The surface of the target that the binder covers is a mostly helical face on which greasy side chains sit among acidic ones. The target is a carrier domain-containing protein from Pseudomonadota; carrier domains typically hold their cargo on a flexible phosphopantetheine arm. Every structure here is a computed model, and every verdict on binding is a prediction derived from it, not a measurement.

Target sequence: MSMTTEQISQDLMTFLREEFPGQGNELTEEMNLLDDWFLDSLSIVDVVMFLESHFDIAVDRKDITGDNFHSVVALTRYVEQQING

Starting binder sequence: PSMSREERREIRERLEEIKERAEEIAERRGLDIEDDPEEAFRIAVEELSGDPEERRAVDLLLVAFILMRERR

The predicted pose of the binder on its target:
Amino acid sequence: MSMTTEQISQDLMTFLREEFPGQGNELTEEMNLLDDWFLDSLSIVDVVMFLESHFDIAVDRKDITGDNFHSVVALTRYVEQQING
Amino acid sequence: PSMSREERREIRERLEEIKERAEEIAERRGLDIEDDPEEAFRIAVEELSGDPEERRAVDLLLVAFILMRERR
Repeated sequence: MSMTTEQISQDLMTFLREEFPGQGNELTEEMNLLDDWFLDSLSIVDVVMFLESHFDIAVDRKDITGDNFHSVVALTRYVEQQING
Repeated sequence: PSMSREERREIRERLEEIKERAEEIAERRGLDIEDDPEEAFRIAVEELSGDPEERRAVDLLLVAFILMRERR
């Protein structure tokens, strides 16, 4: 079964809320994770590890960009592209 | 199907150690890792030997630091 965009987004929201509970209540899909939410460089690597293990994809270092990582919306589109490629 | 939560936690702990080592190296060299992460991480890679997973973790940390710096 392939995952839908909505399922990918939900899994990402659940992961972020569980791993960063102090900020989780305010998380929205469009919230900027790099500026407004509590992500730092270690947290970005945590997200990469989650993407790879949970969605069974390989994240190329060139893809670790603001365009792909700035929000759950952006991450969802990136993951969908990697799964559906 | 996914990697266990325990395995991710273990990797995160190693990443924290690597970051702390890079910060110590940068401080000795008069560098702030937030200002010049490429130099600090290059030096840290040379001091951290040889484990391929550790090397990848350092590469990912460097890319993440550059990303955070550029969005400022």

The starting binder is a 72-residue minibinder that meets the target through its first and third helices and the loop before the first. In helix 1, the binder's Ile11 and Leu15 lie against the target's Met49 and Val45, while Arg12 forms salt bridges with the target's Glu19 and Asp46. In helix 3, Leu60, Leu61, Ala64 and Leu67 cover a greasy strip that includes the target's Leu42, Ile44 and Val45. Arg56 and Arg71 flank it, paired with the target's Glu52 and Asp35. This design is the first reference.

## Positions 12 and 68

The first mutant carries methionine in place of Arg12 and valine in place of Met68. Together the substitutions are predicted to be helpful, and the mutant becomes the reference. Arg12 gives up its salt bridges with the target's Glu19 and Asp46; Met12 instead lies against Leu42, Val45 and Asp46. Val68 keeps contact with the target's Asp40 but loses Ile44. The binder's Arg8 now pairs with Asp46, so the acid is not left without a partner, which may be why losing Arg12 is affordable.

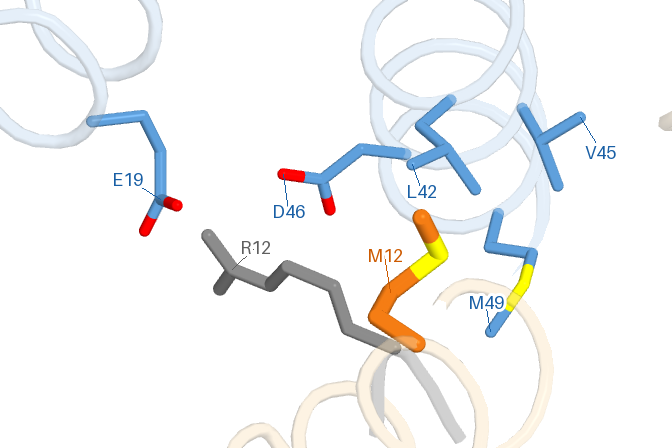
Methionine (orange) in place of the binder's Arg12 (gray), with the target's Glu19, Leu42, Val45, Asp46 and Met49 in blue. In every panel, a dashed line is a polar contact in that particular model; the description keeps to bonds found in a majority of the models.

## Positions 56 and 63

This mutant has tyrosine in place of Arg56 and leucine in place of Val63. It is less likely to bind than the reference, by the model, and is set aside. Arg56 had paired with the target's Glu52 and hydrogen-bonded to the backbone of Val59; Tyr56 only grazes Glu52. Leu63 still meets the target's Arg61 but no longer Ile64. Tyrosine has no positive charge to offer Glu52, a plausible part of the loss, though the two substitutions cannot be separated.

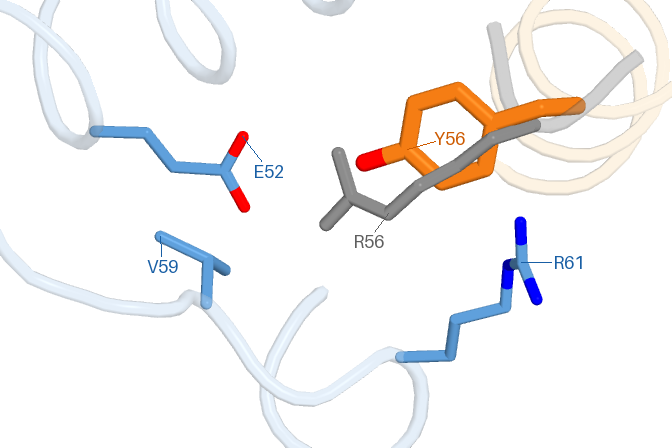
Tyrosine in place of the binder's Arg56, near the target's Glu52, Val59 and Arg61.

## Positions 11, 56 and 67

Here leucine stands in place of Ile11, glutamate in place of Arg56 and glutamine in place of Leu67. The model forecasts a large predicted loss, and the reference stands. It finds no reliable placement for this binder on the target, so there are no new contacts to interpret. In the reference, Ile11 touches the target's Met49, Arg56 pairs with Glu52, and Leu67 covers Ile64 and Thr65. Glutamate at 56 would put a negative charge near the acidic Glu52, which probably contributes, but no single substitution can be blamed.

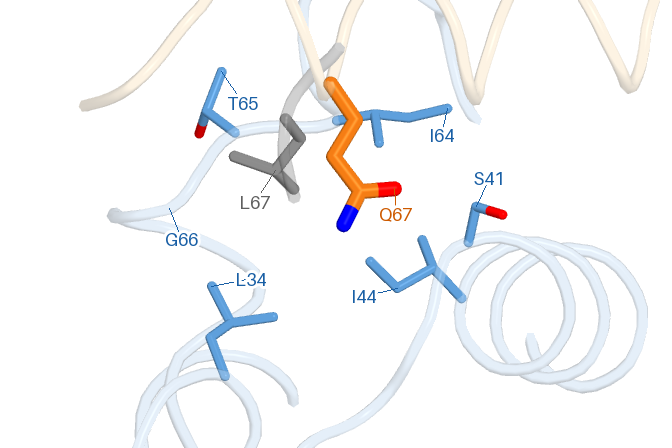
Glutamine in place of the binder's Leu67, laid onto the earlier design's pose, with the target's Leu34, Ser41, Ile44, Ile64, Thr65 and Gly66.

## Positions 15 and 68

The next mutant combines asparagine in place of Leu15 with alanine in place of Val68. The pair is predicted to be harmful, and the reference is unchanged. Leu15 had rested against the target's Val45; Asn15 instead hydrogen-bonds to Asp46 and touches Met49. Ala68 loses Asp40 and makes only faint contact with Leu39, Ser41 and Ile44. Arg8 also drops its salt bridge with Asp46. A polar side chain at 15 and a smaller one at 68 both reduce greasy cover, which may outweigh the new hydrogen bond.

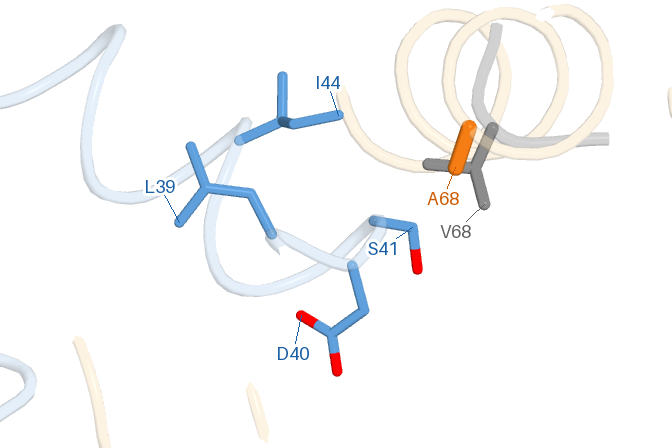
Alanine in place of the binder's Val68, near the target's Leu39, Asp40, Ser41 and Ile44.

## Positions 19, 46 and 59

This mutant carries tyrosine in place of Lys19, aspartate in place of Glu46 and glutamate in place of Asp59. It shows a predicted gain and becomes the new reference. Tyr19 covers the target's Leu42, as Lys19 did, but with an aromatic ring. Position 46, in helix 2, has no steady contact with the target before or after. Glu59 gains a salt bridge with the target's Arg61 that the shorter Asp59 did not make, and the extra reach is a likely help. Arg9 also pairs with Glu19, though the share of each substitution remains unknown.

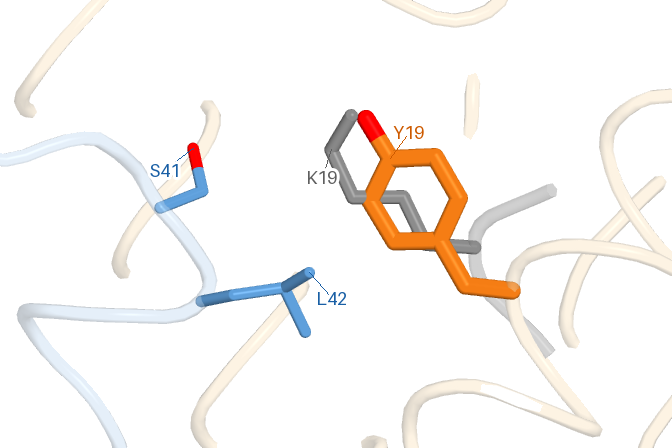
Tyrosine in place of the binder's Lys19, beside the target's Ser41 and Leu42.

## Positions 12, 57 and 65

Arginine in place of Met12, leucine in place of Ala57 and tryptophan in place of Phe65 make up this mutant. It is less likely to bind, by the model, so the reference holds. Arg12 forms a salt bridge with the target's Asp46 and a hydrogen bond to Ser43, but loses Met12's contact with Val45. Leu57 reaches Met49, where Ala57 merely brushed Val45, and Trp65 stays against Ser41 as Phe65 did. Arg9 loses its salt bridge with Glu19. One inference is that a second arginine beside Arg8 adds little at an acid already paired.

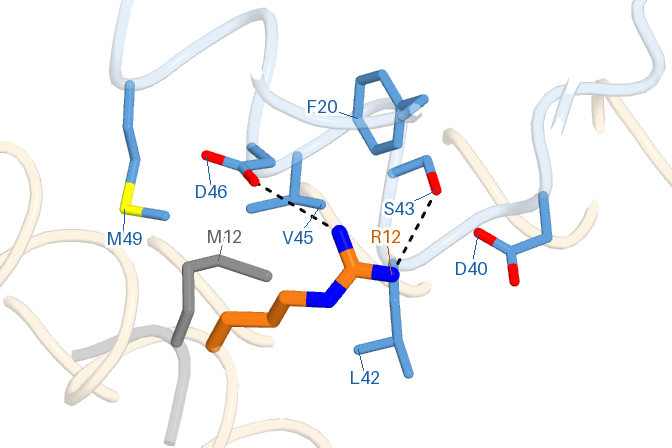
Arginine in place of the binder's Met12, with the target's Phe20, Asp40, Leu42, Ser43, Val45, Asp46 and Met49.

## Positions 2 and 16

With lysine in place of Ser2 and lysine in place of Glu16, the mutant is predicted to be harmless: it ranks about level with the reference, which is kept. Ser2 had only slight contact with the target's Ser53 and Asp56; Lys2 lies against Ser53 and hydrogen-bonds to the backbone of His54. At 16, both glutamate and lysine make just a light touch on Leu42. These positions seem to lie at the margin of the interface, where a change of charge has little effect.

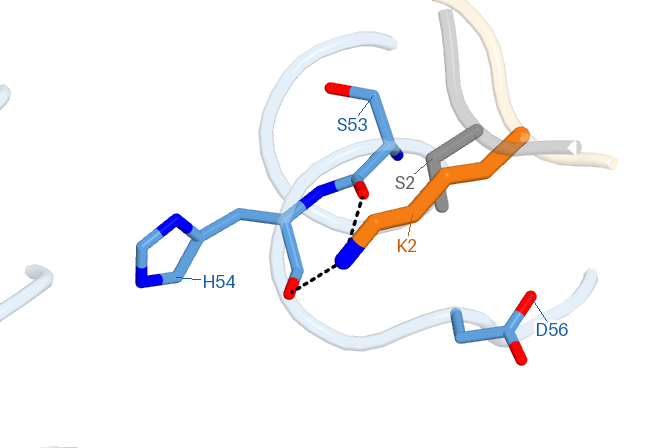
Lysine in place of the binder's Ser2, near the target's Ser53, His54 and Asp56.

## Positions 9, 19 and 63

This mutant has lysine in place of Arg9, phenylalanine in place of Tyr19 and proline in place of Val63. The result is a large predicted loss, and the reference remains. Lys9 keeps the salt bridge with the target's Glu19. Phe19 loses steady contact with Leu42, whereas Pro63 still touches Arg61 and Ile64. Nearby, Glu59 no longer pairs with Arg61, and Leu61 leaves Leu42. Proline fits poorly within a helix, so a disturbed helix 3 is a reasonable suspicion, though not an isolated cause.

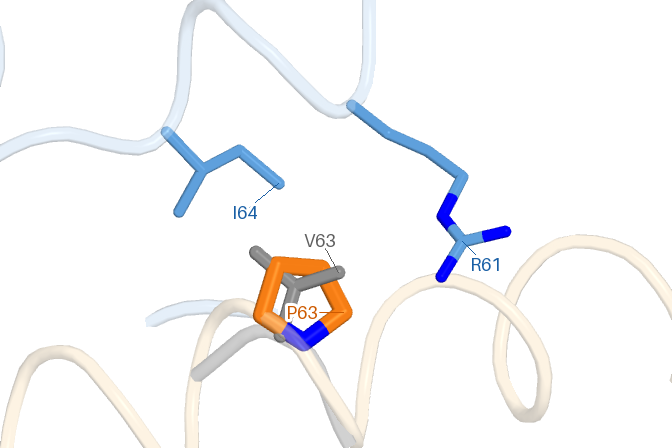
Proline in place of the binder's Val63, beside the target's Arg61 and Ile64.

## Positions 12 and 63

The substitutions are arginine in place of Met12 and glycine in place of Val63. Together they are predicted to be harmful, and the reference is retained. Arg12 pairs with the target's Asp46 and touches Leu42, but Arg8 loses its own salt bridge with Asp46 and Arg9 loses Glu19. Gly63 has only a trace of Val63's contact with Arg61 and Ile64. Arg12 seems to replace an existing charge pair rather than add one.

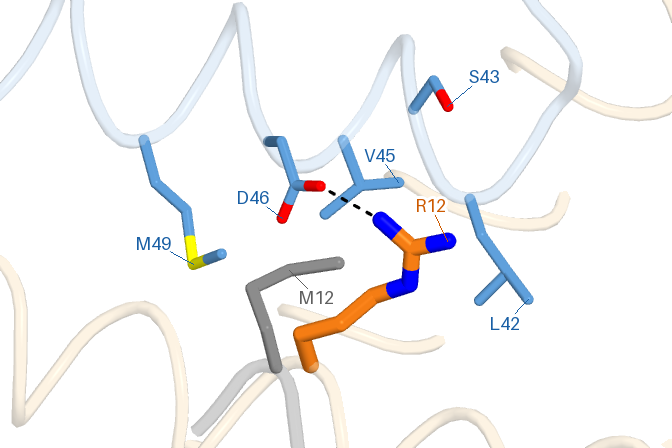
Arginine in place of the binder's Met12, with the target's Leu42, Ser43, Val45, Asp46 and Met49.

## Positions 18 and 63

Valine in place of Ile18 accompanies glycine in place of Val63. By the model, this mutant is less likely to bind than the reference, which stays. Neither Ile18 nor Val18 has steady contact with the target. Gly63, lacking a side chain, barely meets Arg61 and Ile64, although Leu60 gains contact with Val48 and Ile64. The lost cover at 63 is the more visible explanation, but a contribution from 18 within the binder cannot be excluded.

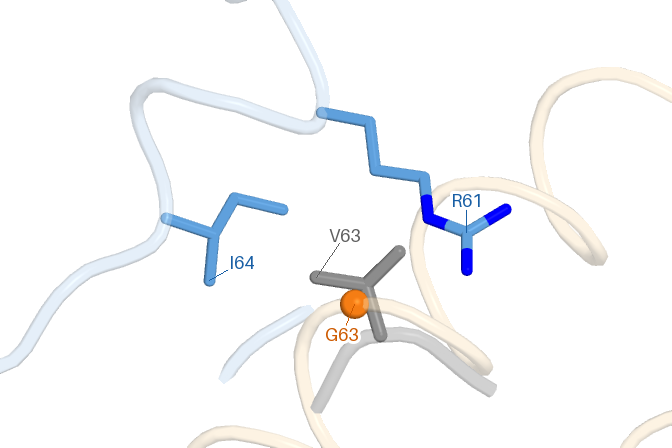
Glycine in place of the binder's Val63, near the target's Arg61 and Ile64.

## Positions 18, 33 and 63

This mutant repeats valine in place of Ile18 and glycine in place of Val63, and adds valine in place of Ile33. A large predicted loss follows, and the reference is not replaced. Gly63 again gives up most of its hold on the target's Arg61 and Ile64. Position 33 lies in a loop away from the target, yet valine there is all that separates this mutant from the preceding, milder loss. The contacts do not explain the added harm.

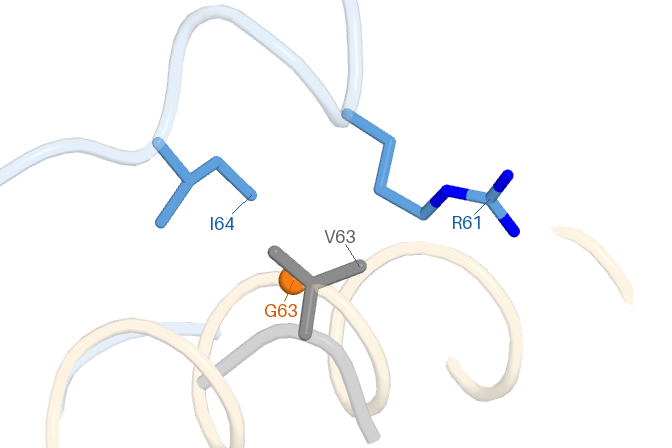
Glycine in place of the binder's Val63, beside the target's Arg61 and Ile64, in the mutant that also carries Val33.

## Positions 11 and 15

Phenylalanine in place of Ile11 and histidine in place of Leu15 come together here. The pair is predicted to be strongly harmful, and the reference persists. Phe11 still covers the target's Met49, but His15 keeps only Val45 of the two residues, Leu42 and Val45, that Leu15 touched. Met3 leaves Met49, Arg9 loses Glu19 and Tyr19 loses Leu42. Histidine is more polar than leucine and may suit this greasy patch less well; the bulk of Phe11 could matter too.

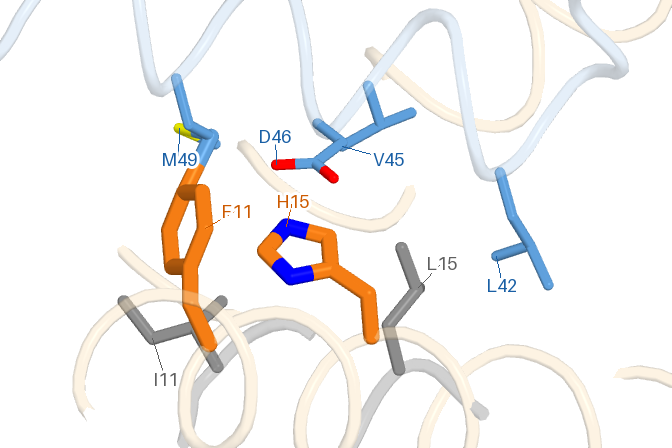
Histidine in place of the binder's Leu15 and phenylalanine in place of Ile11, with the target's Leu42, Val45, Asp46 and Met49.

## Positions 8 and 61

This mutant carries leucine in place of Arg8 and alanine in place of Leu61. It is far less likely to bind, by the model, and the reference stays put. Arg8 had paired with the target's Glu19 and Asp46 and covered Met49 and Phe50; Leu8 keeps only Met49. Ala61 loses Leu42 and just skims Ser41 and Val45. The mutant thus removes a charge that answers two acids and shrinks a central greasy side chain, a likely double cost whose halves cannot be weighed separately.

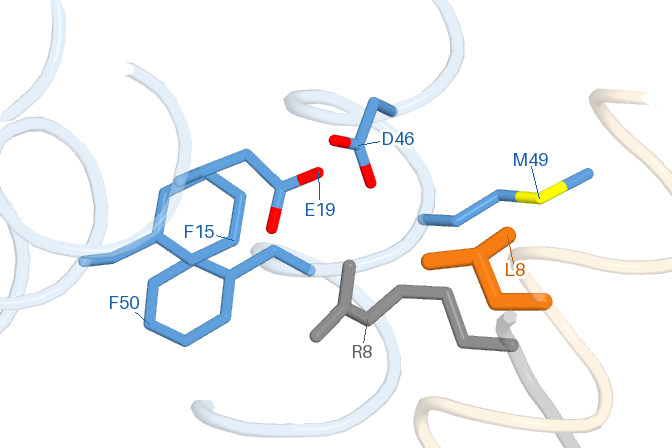
Leucine in place of the binder's Arg8, near the target's Phe15, Glu19, Asp46, Met49 and Phe50.

## Positions 10 and 57

Arginine in place of Glu10 joins leucine in place of Ala57. The combination brings a predicted gain, and this mutant becomes the reference. Position 10 has no steady contact with the target in either form. Leu57 covers the target's Met49, where Ala57 had only skirted Val45; its larger greasy side chain plausibly helps. Arg5 also pairs with Glu19, and Met12 reaches Leu42, while Arg56 loses its hydrogen bond to the backbone of Val59. Leu57 was also present in an earlier, losing mutant, so its benefit is not isolated.

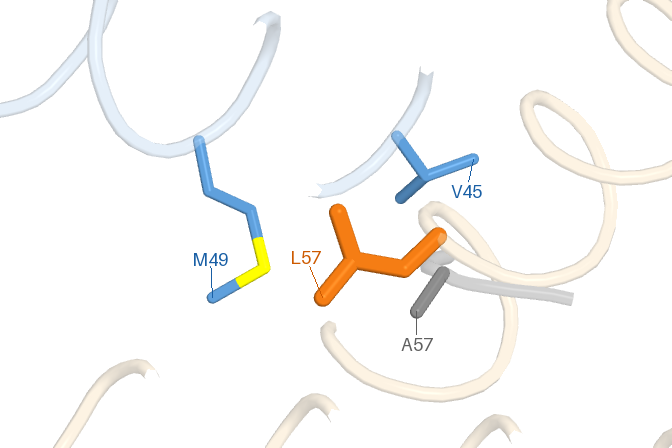
Leucine in place of the binder's Ala57, beside the target's Val45 and Met49.

## Positions 12 and 71

Here arginine in place of Met12 is paired with alanine in place of Arg71. The mutant shows a predicted loss and does not displace the reference. Arg12 gains a salt bridge with the target's Asp46 but gives up Leu42 and Met49. Ala71 still touches Leu34, yet cannot pair with Asp35 as Arg71 did. Arg9 also loses Glu19. Trading greasy cover at one end and a charge pair at the other for one salt bridge looks like a poor exchange.

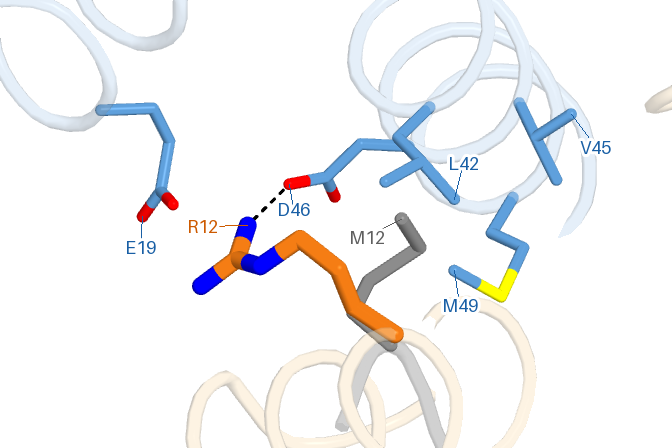
Arginine in place of the binder's Met12, with the target's Glu19, Leu42, Val45, Asp46 and Met49.

## Positions 12, 62 and 63

The mutant combines arginine in place of Met12, tryptophan in place of Leu62 and glycine in place of Val63. It carries a large predicted loss, leaving the reference as it was. Arg12 pairs with the target's Asp46 and keeps Leu42, but loses Met49. Trp62 newly lies against Arg61, which Gly63 hardly meets. Salt bridges from Arg9 to Glu19 and from Glu59 to Arg61 both vanish. Tryptophan's bulk may crowd this stretch of helix 3, though the three substitutions remain entangled.

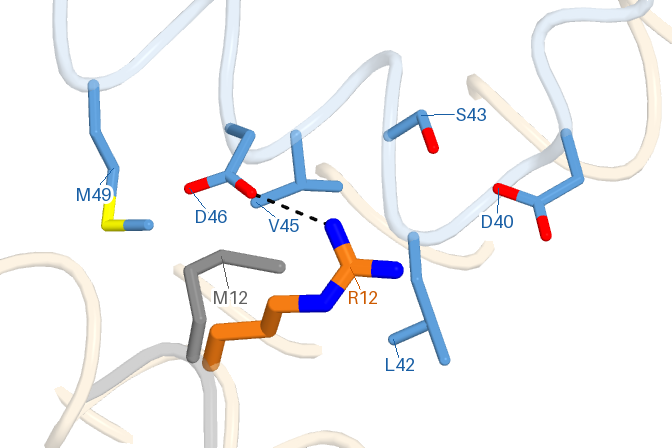
Arginine in place of the binder's Met12, with the target's Asp40, Leu42, Ser43, Val45, Asp46 and Met49.

## The final design and what the target wants

The best design overall is the mutant with Arg10 and Leu57, which also carries Met12, Tyr19, Asp46, Glu59 and Val68. It is predicted to be far better than the starting binder.

Final binder sequence: PSMSREERRRIMERLEEIYERAEEIAERRGLDIEDDPEEAFRIAVDELSGDPEERRLVELLLVAFILVRERR

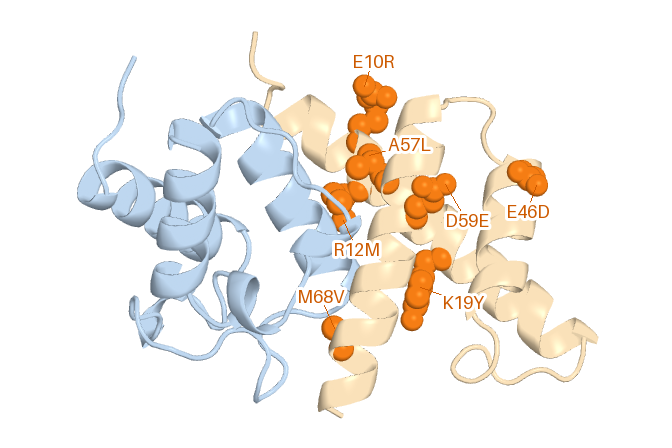
The whole final complex, with the target in pale blue, the binder in pale orange and the side chains that differ from the start as orange spheres.

The predictions favor a greasy core framed by matched charges. On helix 1, Leu15 suits the target's Val45, and both polar replacements, asparagine and histidine, occur in losing mutants. Methionine is favored at 12, against Leu42, Asp46 and Met49: arginine there makes a salt bridge with Asp46 each time it returns, yet every such mutant loses, always with other substitutions present. Tyrosine at 19 appears in a gain and phenylalanine in a loss, again in company.

On helix 3, Leu61 and Leu67 are best kept large and greasy. Val63 seems well matched to Arg61 and Ile64, since leucine, proline and glycine all appear in losing mutants; glycine and proline are especially doubtful choices within a helix. Leucine at 57 can cover Met49, but its record is mixed.

Around this core, the target's acids call for positive partners: Arg8 for Glu19 and Asp46, Arg56 for Glu52, and Arg71 for Asp35. Glutamate at 59 can answer the target's Arg61. What the predictions advise against is removing these charges, placing a negative one at 56, or trading greasy cover for a salt bridge to an acid that already has one. Positions 2 and 16 appear more forgiving. Because most substitutions were tested together, these are preferences to test singly, not rules.